Student: The target is the YcgL domain-containing protein Asuc_1390 from Actinobacillus succinogenes.

Target sequence: MLCAIYKSKKKDGMYLYIEKRDDFSVLPDSLREAFGIPVFVMLFNLVGKKTLINTDNREVMEQIKQNGFYLQMPKKDDWLFTIEKSCDL

Starting antibody Fv: VH: QVQLQQSGPGLVKPSQTLSLTCAISGDSSVSSRIAWNWIRQSPSRGLEWLGRIIYVYEWFNDYALSVKSRITINPDTSKNQFSLQLNSVTPEDTAVYYCARVHLGSPFAFGIWGQGTLVTVSS VL: DIQMTQSPSSLSASVGDRVTITCRASQTVDNRLAWYQQKPGKAPKLLIYAASNLESGVPSRFSGSGSGTDFTLTISSLQPEDFATYYCQQSYSGVTFGQGTKVEIK

Folding the sequences together gives this model.
């Protein structure tokens, strides 16, 4: 299964996974509004050798099959990233 | 096994609010991350999807354009239930109302249905 | 909205007949099409999802075919319990149902 991955311009660290590129009709209207303008990141093979950062390929496939999409949330410990930016990484 | 049990009044006066409840057993409204739907059926318009809610990181909704200005679907996670409210009803809202859960293998295919509630809008 | 038109609106058939019901979408719905059976006083029962996938517990005499705009539900040998109304439903853009096809005993 190939999926198209988008990042939220509005919400840092939020990623949307859908089966067909640019087919956002699978999203609830209020989620589409909350996600904002999607920015295309890549096509990804969910059944290939590569794994996704901070998510399980099998869970992503199951959610896309069930709901038409998967939404990856920002990590709870992103505060380390914020601290590093303040210190001129 | 998952079952959906509906409750609510069968008679509503015009301009009032139609209110129905769907109780979920054998599944969890939040942990399953699955859409919970309301659908109605009338002789004149047939089957009409009204809307859904789904828990992702919070509750999101999607309402049919024809009722979007008057409909609210709310979860009650403590009771493992969800509700339908339809404001400012007219006799055109007379229908059998169903709650439904999507099929696990296909979005928006409805595999589990409540028993149905006939709601008559009449003075 | 995508309009779904079923043909015929009703039909009369005998036990053992092959029955074919068609569903046409006003624009492509890819394979996002489902078929339901409904008997009087009952909720619809899912038969077919994703155009051609048979729901668990549904007899193999039911089959679905088609993609895009034209879809068919086939009952290969009609049984007494198959006299009901049948609906198609798309989920490509919003959710809309066909008007139904009533299958009656001849």
């Amino acid at each position: 299964m190939l999926c198209a991955i988008y990042k939220s311009k509005k919400k840092d660290g939020m990623y949307l996974y859908i089966e067909k590129r640019d087919d956002f009709s699978v999203l609830p209207d209020s989620l589409r509004e909350a996600f904002g303008i999607p920015v295309f990141v890549m096509l990804f093979n969910l059944v290939g050798k590569k794994t996704l950062i901070n998510t399980d390929n099998r869970e992503v496939m199951e959610q896309i099959k069930q709901n038409g999409f998967y939404l990856q949330m920002p990590k709870k410990d992103d505060w380390l990233f914020t601290i590093e930016k303040s210190c001129d990484l | 096994q998952v079952q959906l049990q509906q409750s609510g009044p069968g008679l509503v006066k015009p301009s009032q609010t139609l209110s129905l409840t769907c109780a979920i057993s054998g599944d969890s409204s939040v942990s399953s991350r699955i859409a919970w739907n309301w659908i109605r059926q009338s002789p004149s318009r047939g089957l009409e999807w009204l809307g859904r809610i789904i828990y992702v990181y919070e509750w999101f909704n999607d309402y049919a354009l024809s009722v979007k200005s008057r409909i609210t679907i709310n979860p009650d996670t403590s009771k493992n239930q969800f509700s339908l409210q339809l404001n400012s009803v007219t006799p055109e809202d007379t229908a059998v109302y169903y709650c439904a859960r999507v099929h696990l293998g296909s979005p928006f295919a409805f595999g589990i249905w409540g028993q149905g509630t006939l709601v008559t809008v009449s003075s | 909205d995508i309009q779904m038109t079923q043909s015929p609106s009703s039909l009369s058939a005998s036990v053992g007949d092959r029955v074919t019901i068609t569903c046409r979408a006003s624009q492509t719905v890819d394979n996002r099409l489902a078929w339901y059976q409904q008997k009087p006083g009952k909720a619809p029962k899912l038969l077919i999802y994703a155009a051609s996938n048979l729901e668990s517990g549904v007899p193999s005499r039911f089959s679905g075919s088609g993609s895009g705009t034209d879809f068919t539900l086939t009952i290969s040998s009609l049984q007494p319990e198959d006299f009901a109304t049948y609906y198609c439903q798309q989920s490509y853009s919003g959710v809309t149902f066909g008007q139904g096809t009533k299958v009656e005993i001849k």

All structures and binding effects discussed here are predicted rather than measured.

Numbering each chain sequentially, what does VH G105→P do?

Tutor: The modelled interaction gets weaker. Either residue at this CDR-H3 position only grazes the target's K65, but farther away VH R52 loses its hydrogen bond to the V26 backbone and its packing against P28. Proline may stiffen the loop and shift the fit. The starting design remains the parent.

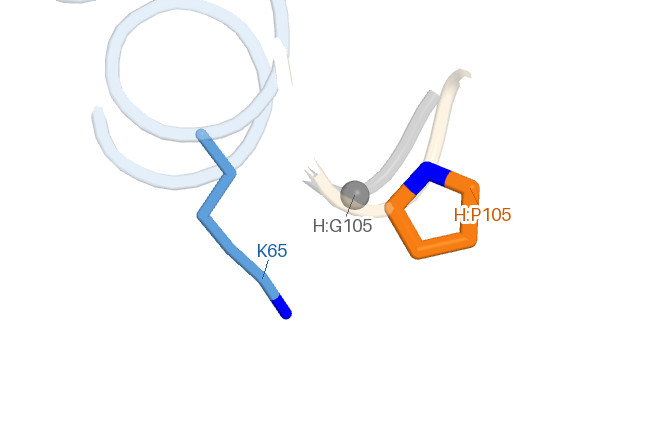
VH G105→P near target K65, with the old side chain gray, the new one orange and target residues blue. In every panel, a dashed line is a polar contact in that particular model; some don't hold up in repeat predictions, and the text doesn't count them.

Student: What about VH R33→K + VH L104→S?

Tutor: This mutant scores above the parent and replaces it. In CDR-H1, K33 keeps the backbone hydrogen bonds to the target's Q66 and N67, though the salt bridge with E59 goes. In CDR-H3, leucine's packing against Q66 gives way to light contact with E62, K65 and Q66. Serine may suit that polar patch, but the contacts don't explain the gain.

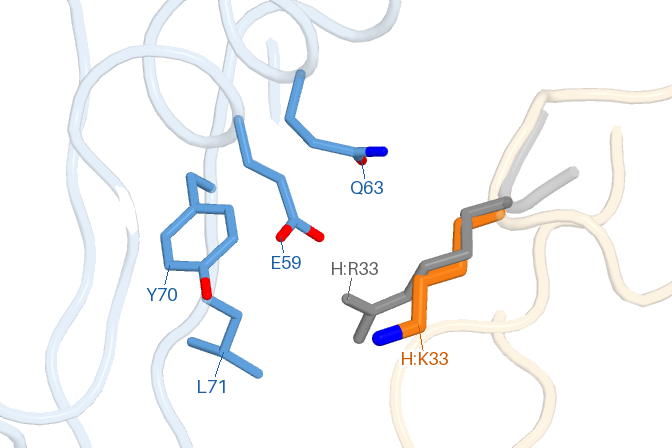
VH R33→K with target E59, Q63, Y70 and L71.

Student: Next is VH Y57→D + VH G105→N + VL Y92→M.

Tutor: Predicted affinity is about unchanged, so the parent stays. In CDR-H2, Y57 lay against the target's M14, L71 and M73; aspartate retains only M73, while VH E58 and F60 pick up M73 and L71 respectively. N105 still just brushes K65, and VL M92 loses the backbone hydrogen bond to S25. Gains and losses may cancel.

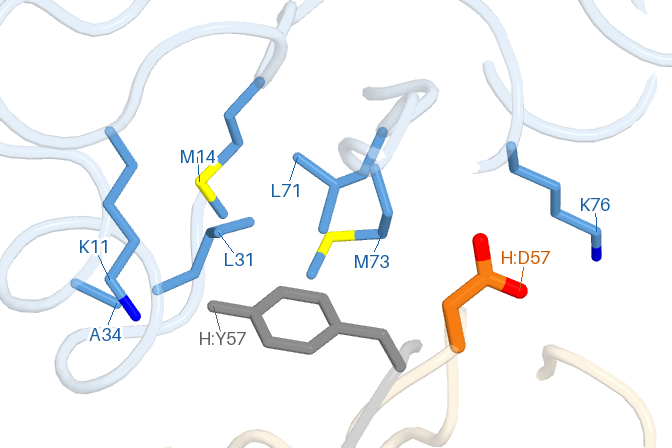
VH Y57→D with target residues including M14, L71 and M73.

Student: And VH F60→L + VH N61→H + VH S104→H?

Tutor: That combination is expected to reduce affinity. L60 keeps the target's P28 and L31 but loses S30. H61 preserves the backbone hydrogen bonds to D29 and S30 and adds packing on S30, while H104 hardly reaches Q66. Elsewhere, VH R52 releases V26 and P28, and VH K33 loses its bond to Q66. Those losses may matter, but no single mutation can be blamed.

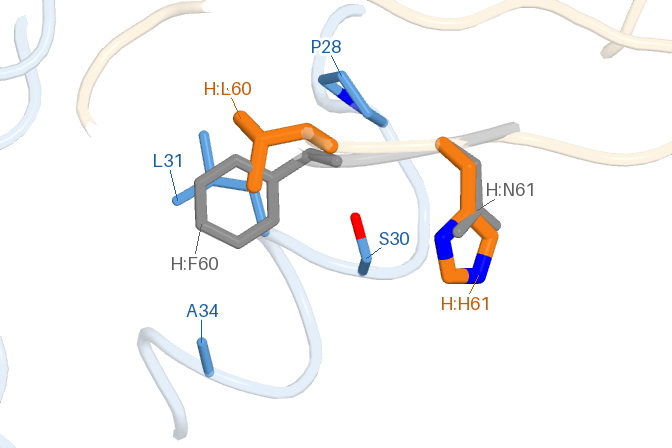
VH F60→L + VH N61→H with target P28, S30, L31 and A34.

Student: How does VH I34→V + VH R52→M + VL Y92→S fare?

Tutor: It is more likely to bind, by the model, and becomes the parent. V34 still rests against the target's Q66, and VL S92 keeps the backbone bond to S25, which evidently needs no aromatic ring. M52 gives up the bond to V26 but stays on P28, a plausible nonpolar partner. VH H103 gains a backbone bond to Q66 as VH K33 loses one, and VH F108 meets V26. The credit belongs to the set.

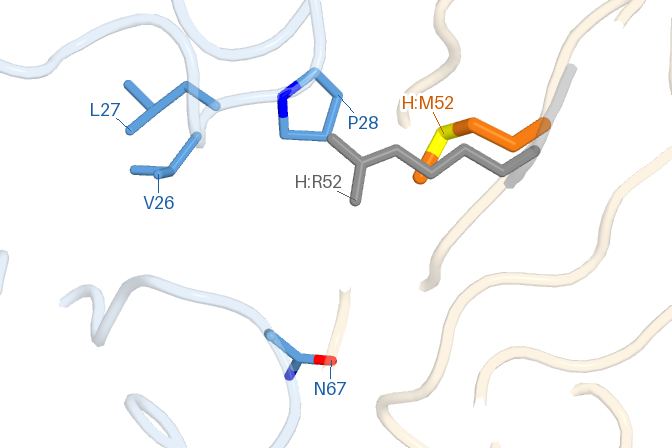
VH R52→M with target V26, L27, P28 and N67.

Student: What happens with VH M52→R + VH Y57→F + VH P107→G?

Tutor: The mutant scores below the parent. Arginine only skims the target's P28, and F57 keeps L71 and M73 but loses M14. G107 trades proline's packing on Q66 and N67 for a main-chain bond with Q66. Poorer packing or a looser CDR-H3 could be responsible.

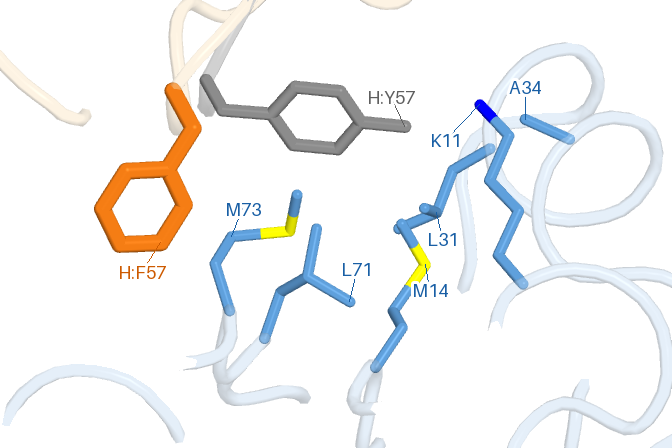
VH Y57→F with target residues including M14, L71 and M73.

Student: Then VH K33→R + VH S104→T?

Tutor: It scores level with the parent, which is retained. Both mutations conserve chemistry and contacts: position 33 keeps its backbone bond to the target's N67, and 104 stays at the fringe of Q66.

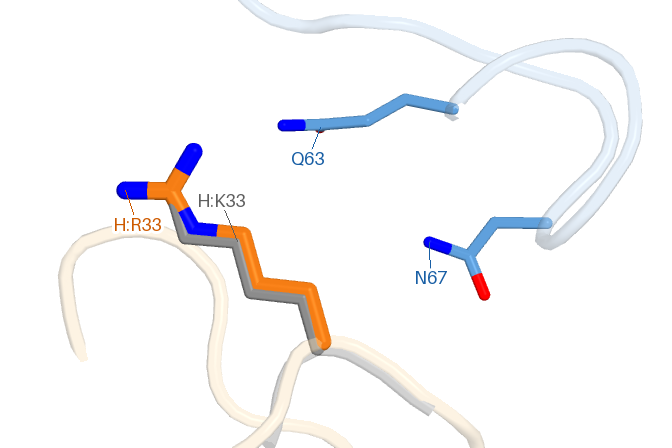
VH K33→R with target Q63 and N67.

Student: What does VH I54→L give?

Tutor: The modelled interaction is about as strong as before, and I54 stays. Isoleucine in this CDR-H2 position packs against the target's N67; leucine also reaches P28 and F69. Either branched hydrophobe seems to fit, and the extra contacts bring no evident benefit.

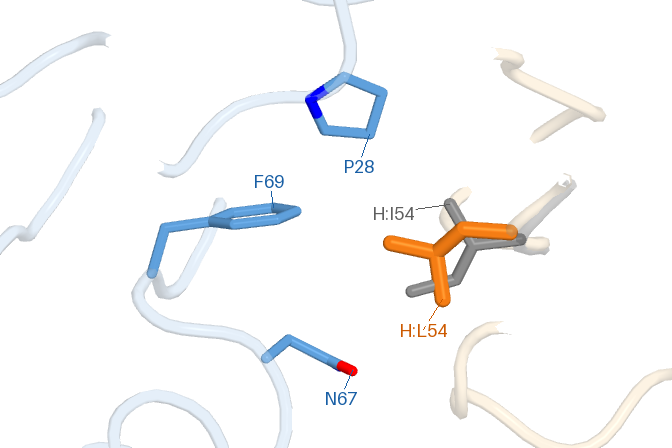
VH I54→L with target P28, N67 and F69.

Student: Consider VH V34→D + VH V56→A + VL S92→E.

Tutor: The modelled interaction gets much weaker. D34 replaces packing on the target's Q66 with a hydrogen bond, and VH H103 loses its own bond there. A56 still meets F69 and L71, with less nonpolar surface, while VL E92 lets go of S25. A new salt bridge from VH E58 to K11 doesn't compensate. Partly burying an acid at 34 could be costly, though that mutation isn't isolated.

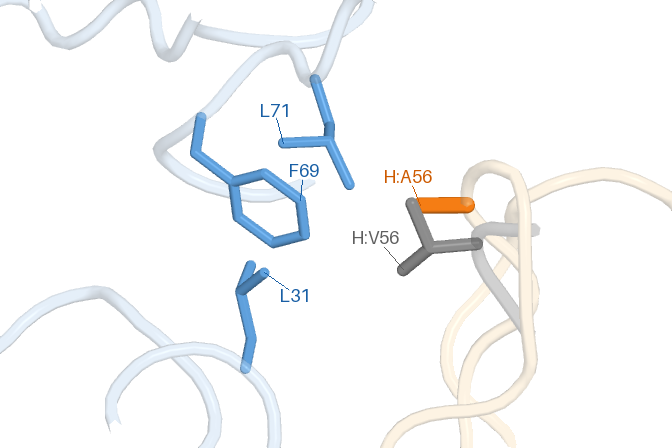
VH V56→A with target L31, F69 and L71.

Student: And VL D30→G?

Tutor: Little change in affinity is expected, so the parent keeps D30. Glycine removes this CDR-L1 residue's salt bridge with the target's K20. The pair may contribute little because water competes well for exposed charges.

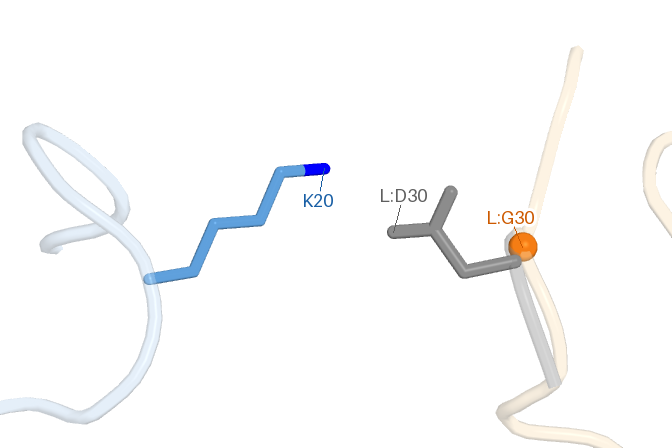
VL D30→G with target K20.

Student: What about VH Y57→G?

Tutor: This mutation is expected to enhance affinity, and it is carried forward. Tyrosine's packing against the target's M14, L71 and M73 shrinks to a faint touch on M73. However, VH E58 now packs against M73, and VH F60 against P28 and L71. Glycine may let CDR-H2 settle closer. Aspartate brought similar neighboring contacts without a net gain, albeit alongside other mutations, so backbone freedom may matter as well as space.

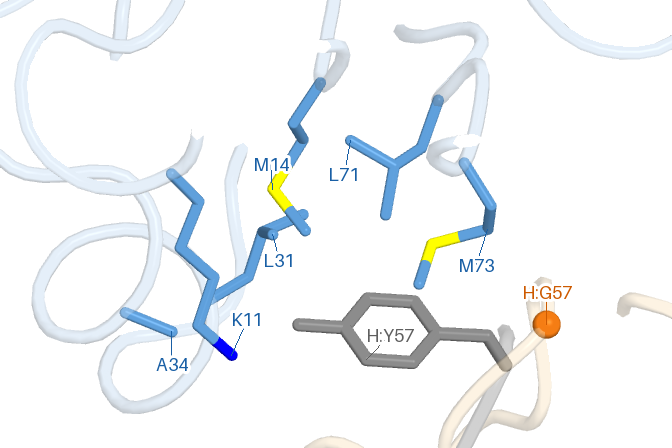
VH Y57→G with target residues including M14, L71 and M73.

Student: How does VH S106→G turn out?

Tutor: By the model, it is far less likely to bind. Serine only brushes the target's K65 and Q66, yet the mutant has no reliably predicted binding arrangement. Such light contacts don't explain that. Perhaps a second glycine beside VH G105 leaves CDR-H3 too flexible.

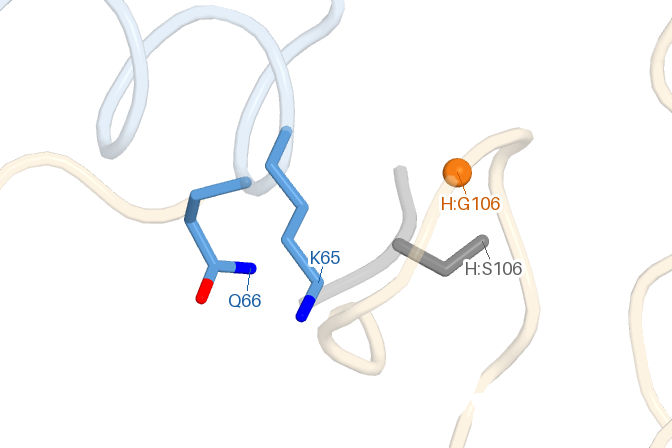
VH S106→G overlaid on the parent's pose, with target K65 and Q66.

Student: Next, VH F60→W + VH N61→Q + VH P107→A.

Tutor: It scores far below the parent, and its placement on the target is uncertain. In the parent, F60 sits against the target's P28, S30, L31 and L71, N61 bonds to D29 and S30, and P107 packs on Q66 and N67. Tryptophan might crowd its site and alanine might relax the loop, but these effects can't be separated.

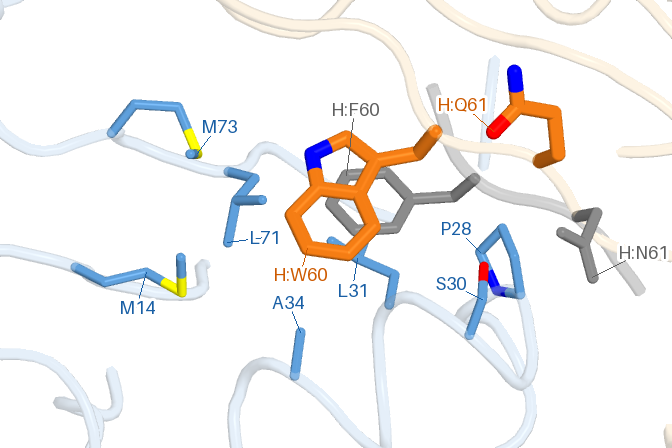
VH F60→W + VH N61→Q with target residues including P28, S30, L31 and L71.

Student: What comes of VH M52→R + VH S104→K?

Tutor: The pair is expected to reduce affinity. R52 regains the bond to the target's V26 backbone and holds P28, while K104 grazes K65 and Q66. VH H103 and G105 both lose backbone bonds to Q66, although VH K33 gains one. Lysine beside the like-charged K65 may disturb CDR-H3, but arginine could contribute too.

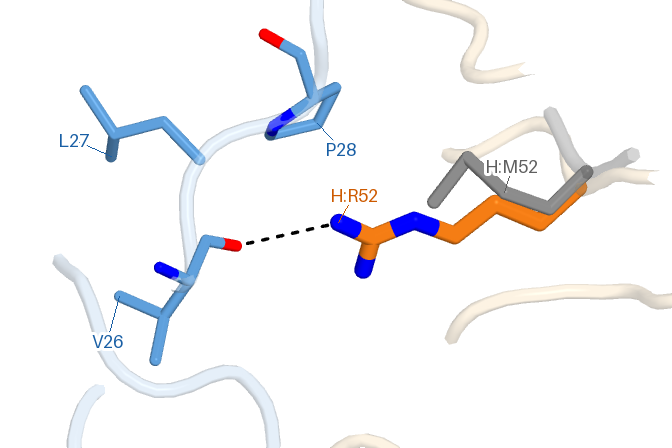
VH M52→R with target V26, L27 and P28.

Student: And VH V56→W?

Tutor: The modelled interaction weakens. Valine packs against the target's F69 and L71. Tryptophan keeps both, adds Q63, N67 and Y70, and hydrogen-bonds to the L71 backbone. The added contacts don't account for the decline; the bulky ring may strain the fit.

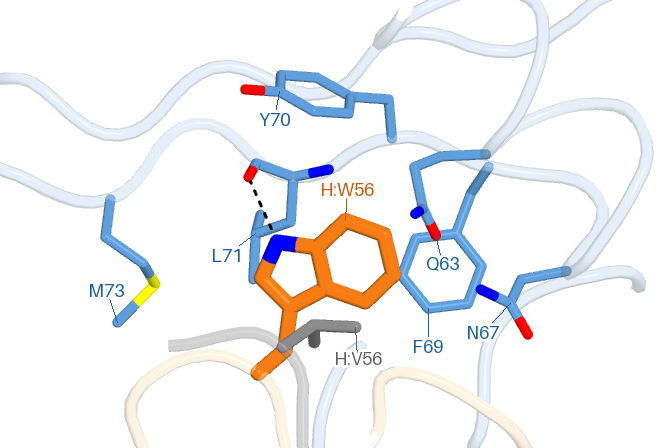
VH V56→W with target Q63, N67, F69, Y70, L71 and M73.

Student: What about VH G105→D + VL R32→K?

Tutor: This mutant is less likely to bind, by the model. D105 loses glycine's backbone bond to the target's Q66 and only brushes K65. In CDR-L1, arginine made a salt bridge with D23 and a hydrogen bond to S25, whereas lysine scarcely reaches D23. Arginine's broader charged group probably serves both partners better, though either mutation could explain the drop.

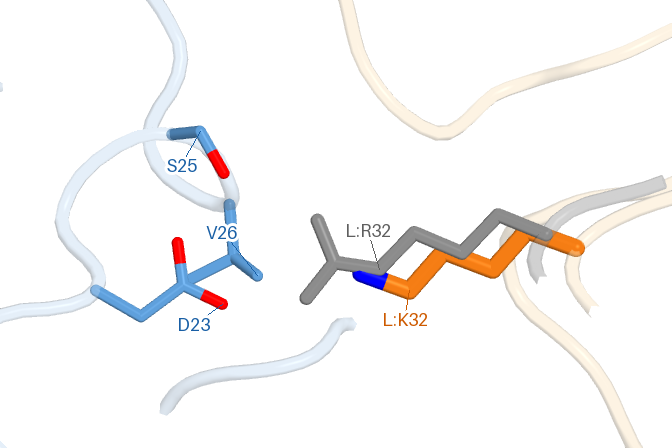
VL R32→K with target D23, S25 and V26.

Student: Which design is best overall?

Tutor: The one carrying VH R33→K + VH I34→V + VH R52→M + VH Y57→G + VH L104→S + VL Y92→S. It scores far above the start, with a confidently predicted interface.

Its sequence is: VH: QVQLQQSGPGLVKPSQTLSLTCAISGDSSVSSKVAWNWIRQSPSRGLEWLGMIIYVGEWFNDYALSVKSRITINPDTSKNQFSLQLNSVTPEDTAVYYCARVHSGSPFAFGIWGQGTLVTVSS VL: DIQMTQSPSSLSASVGDRVTITCRASQTVDNRLAWYQQKPGKAPKLLIYAASNLESGVPSRFSGSGSGTDFTLTISSLQPEDFATYYCQQSSSGVTFGQGTKVEIK

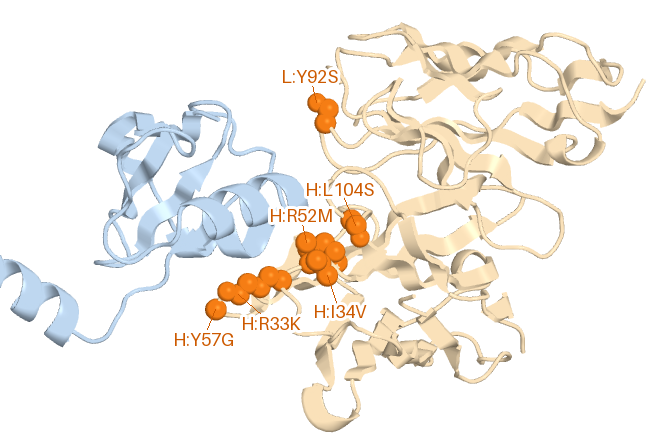
The final complex, with the target pale blue, the binder pale orange and side chains that differ from the start as orange spheres.

Student: What does this target want from a binder?

Tutor: The predictions favor moderately sized nonpolar side chains in CDR-H2: VH M52 on the target's P28, isoleucine or leucine at VH 54 on N67, VH V56 on F69 and L71, and VH F60 across P28, L31 and L71. Glycine at VH 57 seems to help its neighbors pack.

Around the target's Q66 and N67, they favor backbone bonds from VH K33, H103 and G105, packing from VH V34 and P107, serine or threonine at VH 104, and serine at VH 106. VH N61 pairs with the D29 and S30 backbone. Salt bridges join VH K33 to E59, VH K68 to D29 and VL R32 to D23, while the one to K20 appears dispensable.

The clearest things to avoid are tryptophan at VH 56, proline at VH 105 and glycine at VH 106. Acids at VH 34 or VL 92, larger residues at VH 104 and replacements for VH F60 or P107 are also suspect, though tested only in combinations.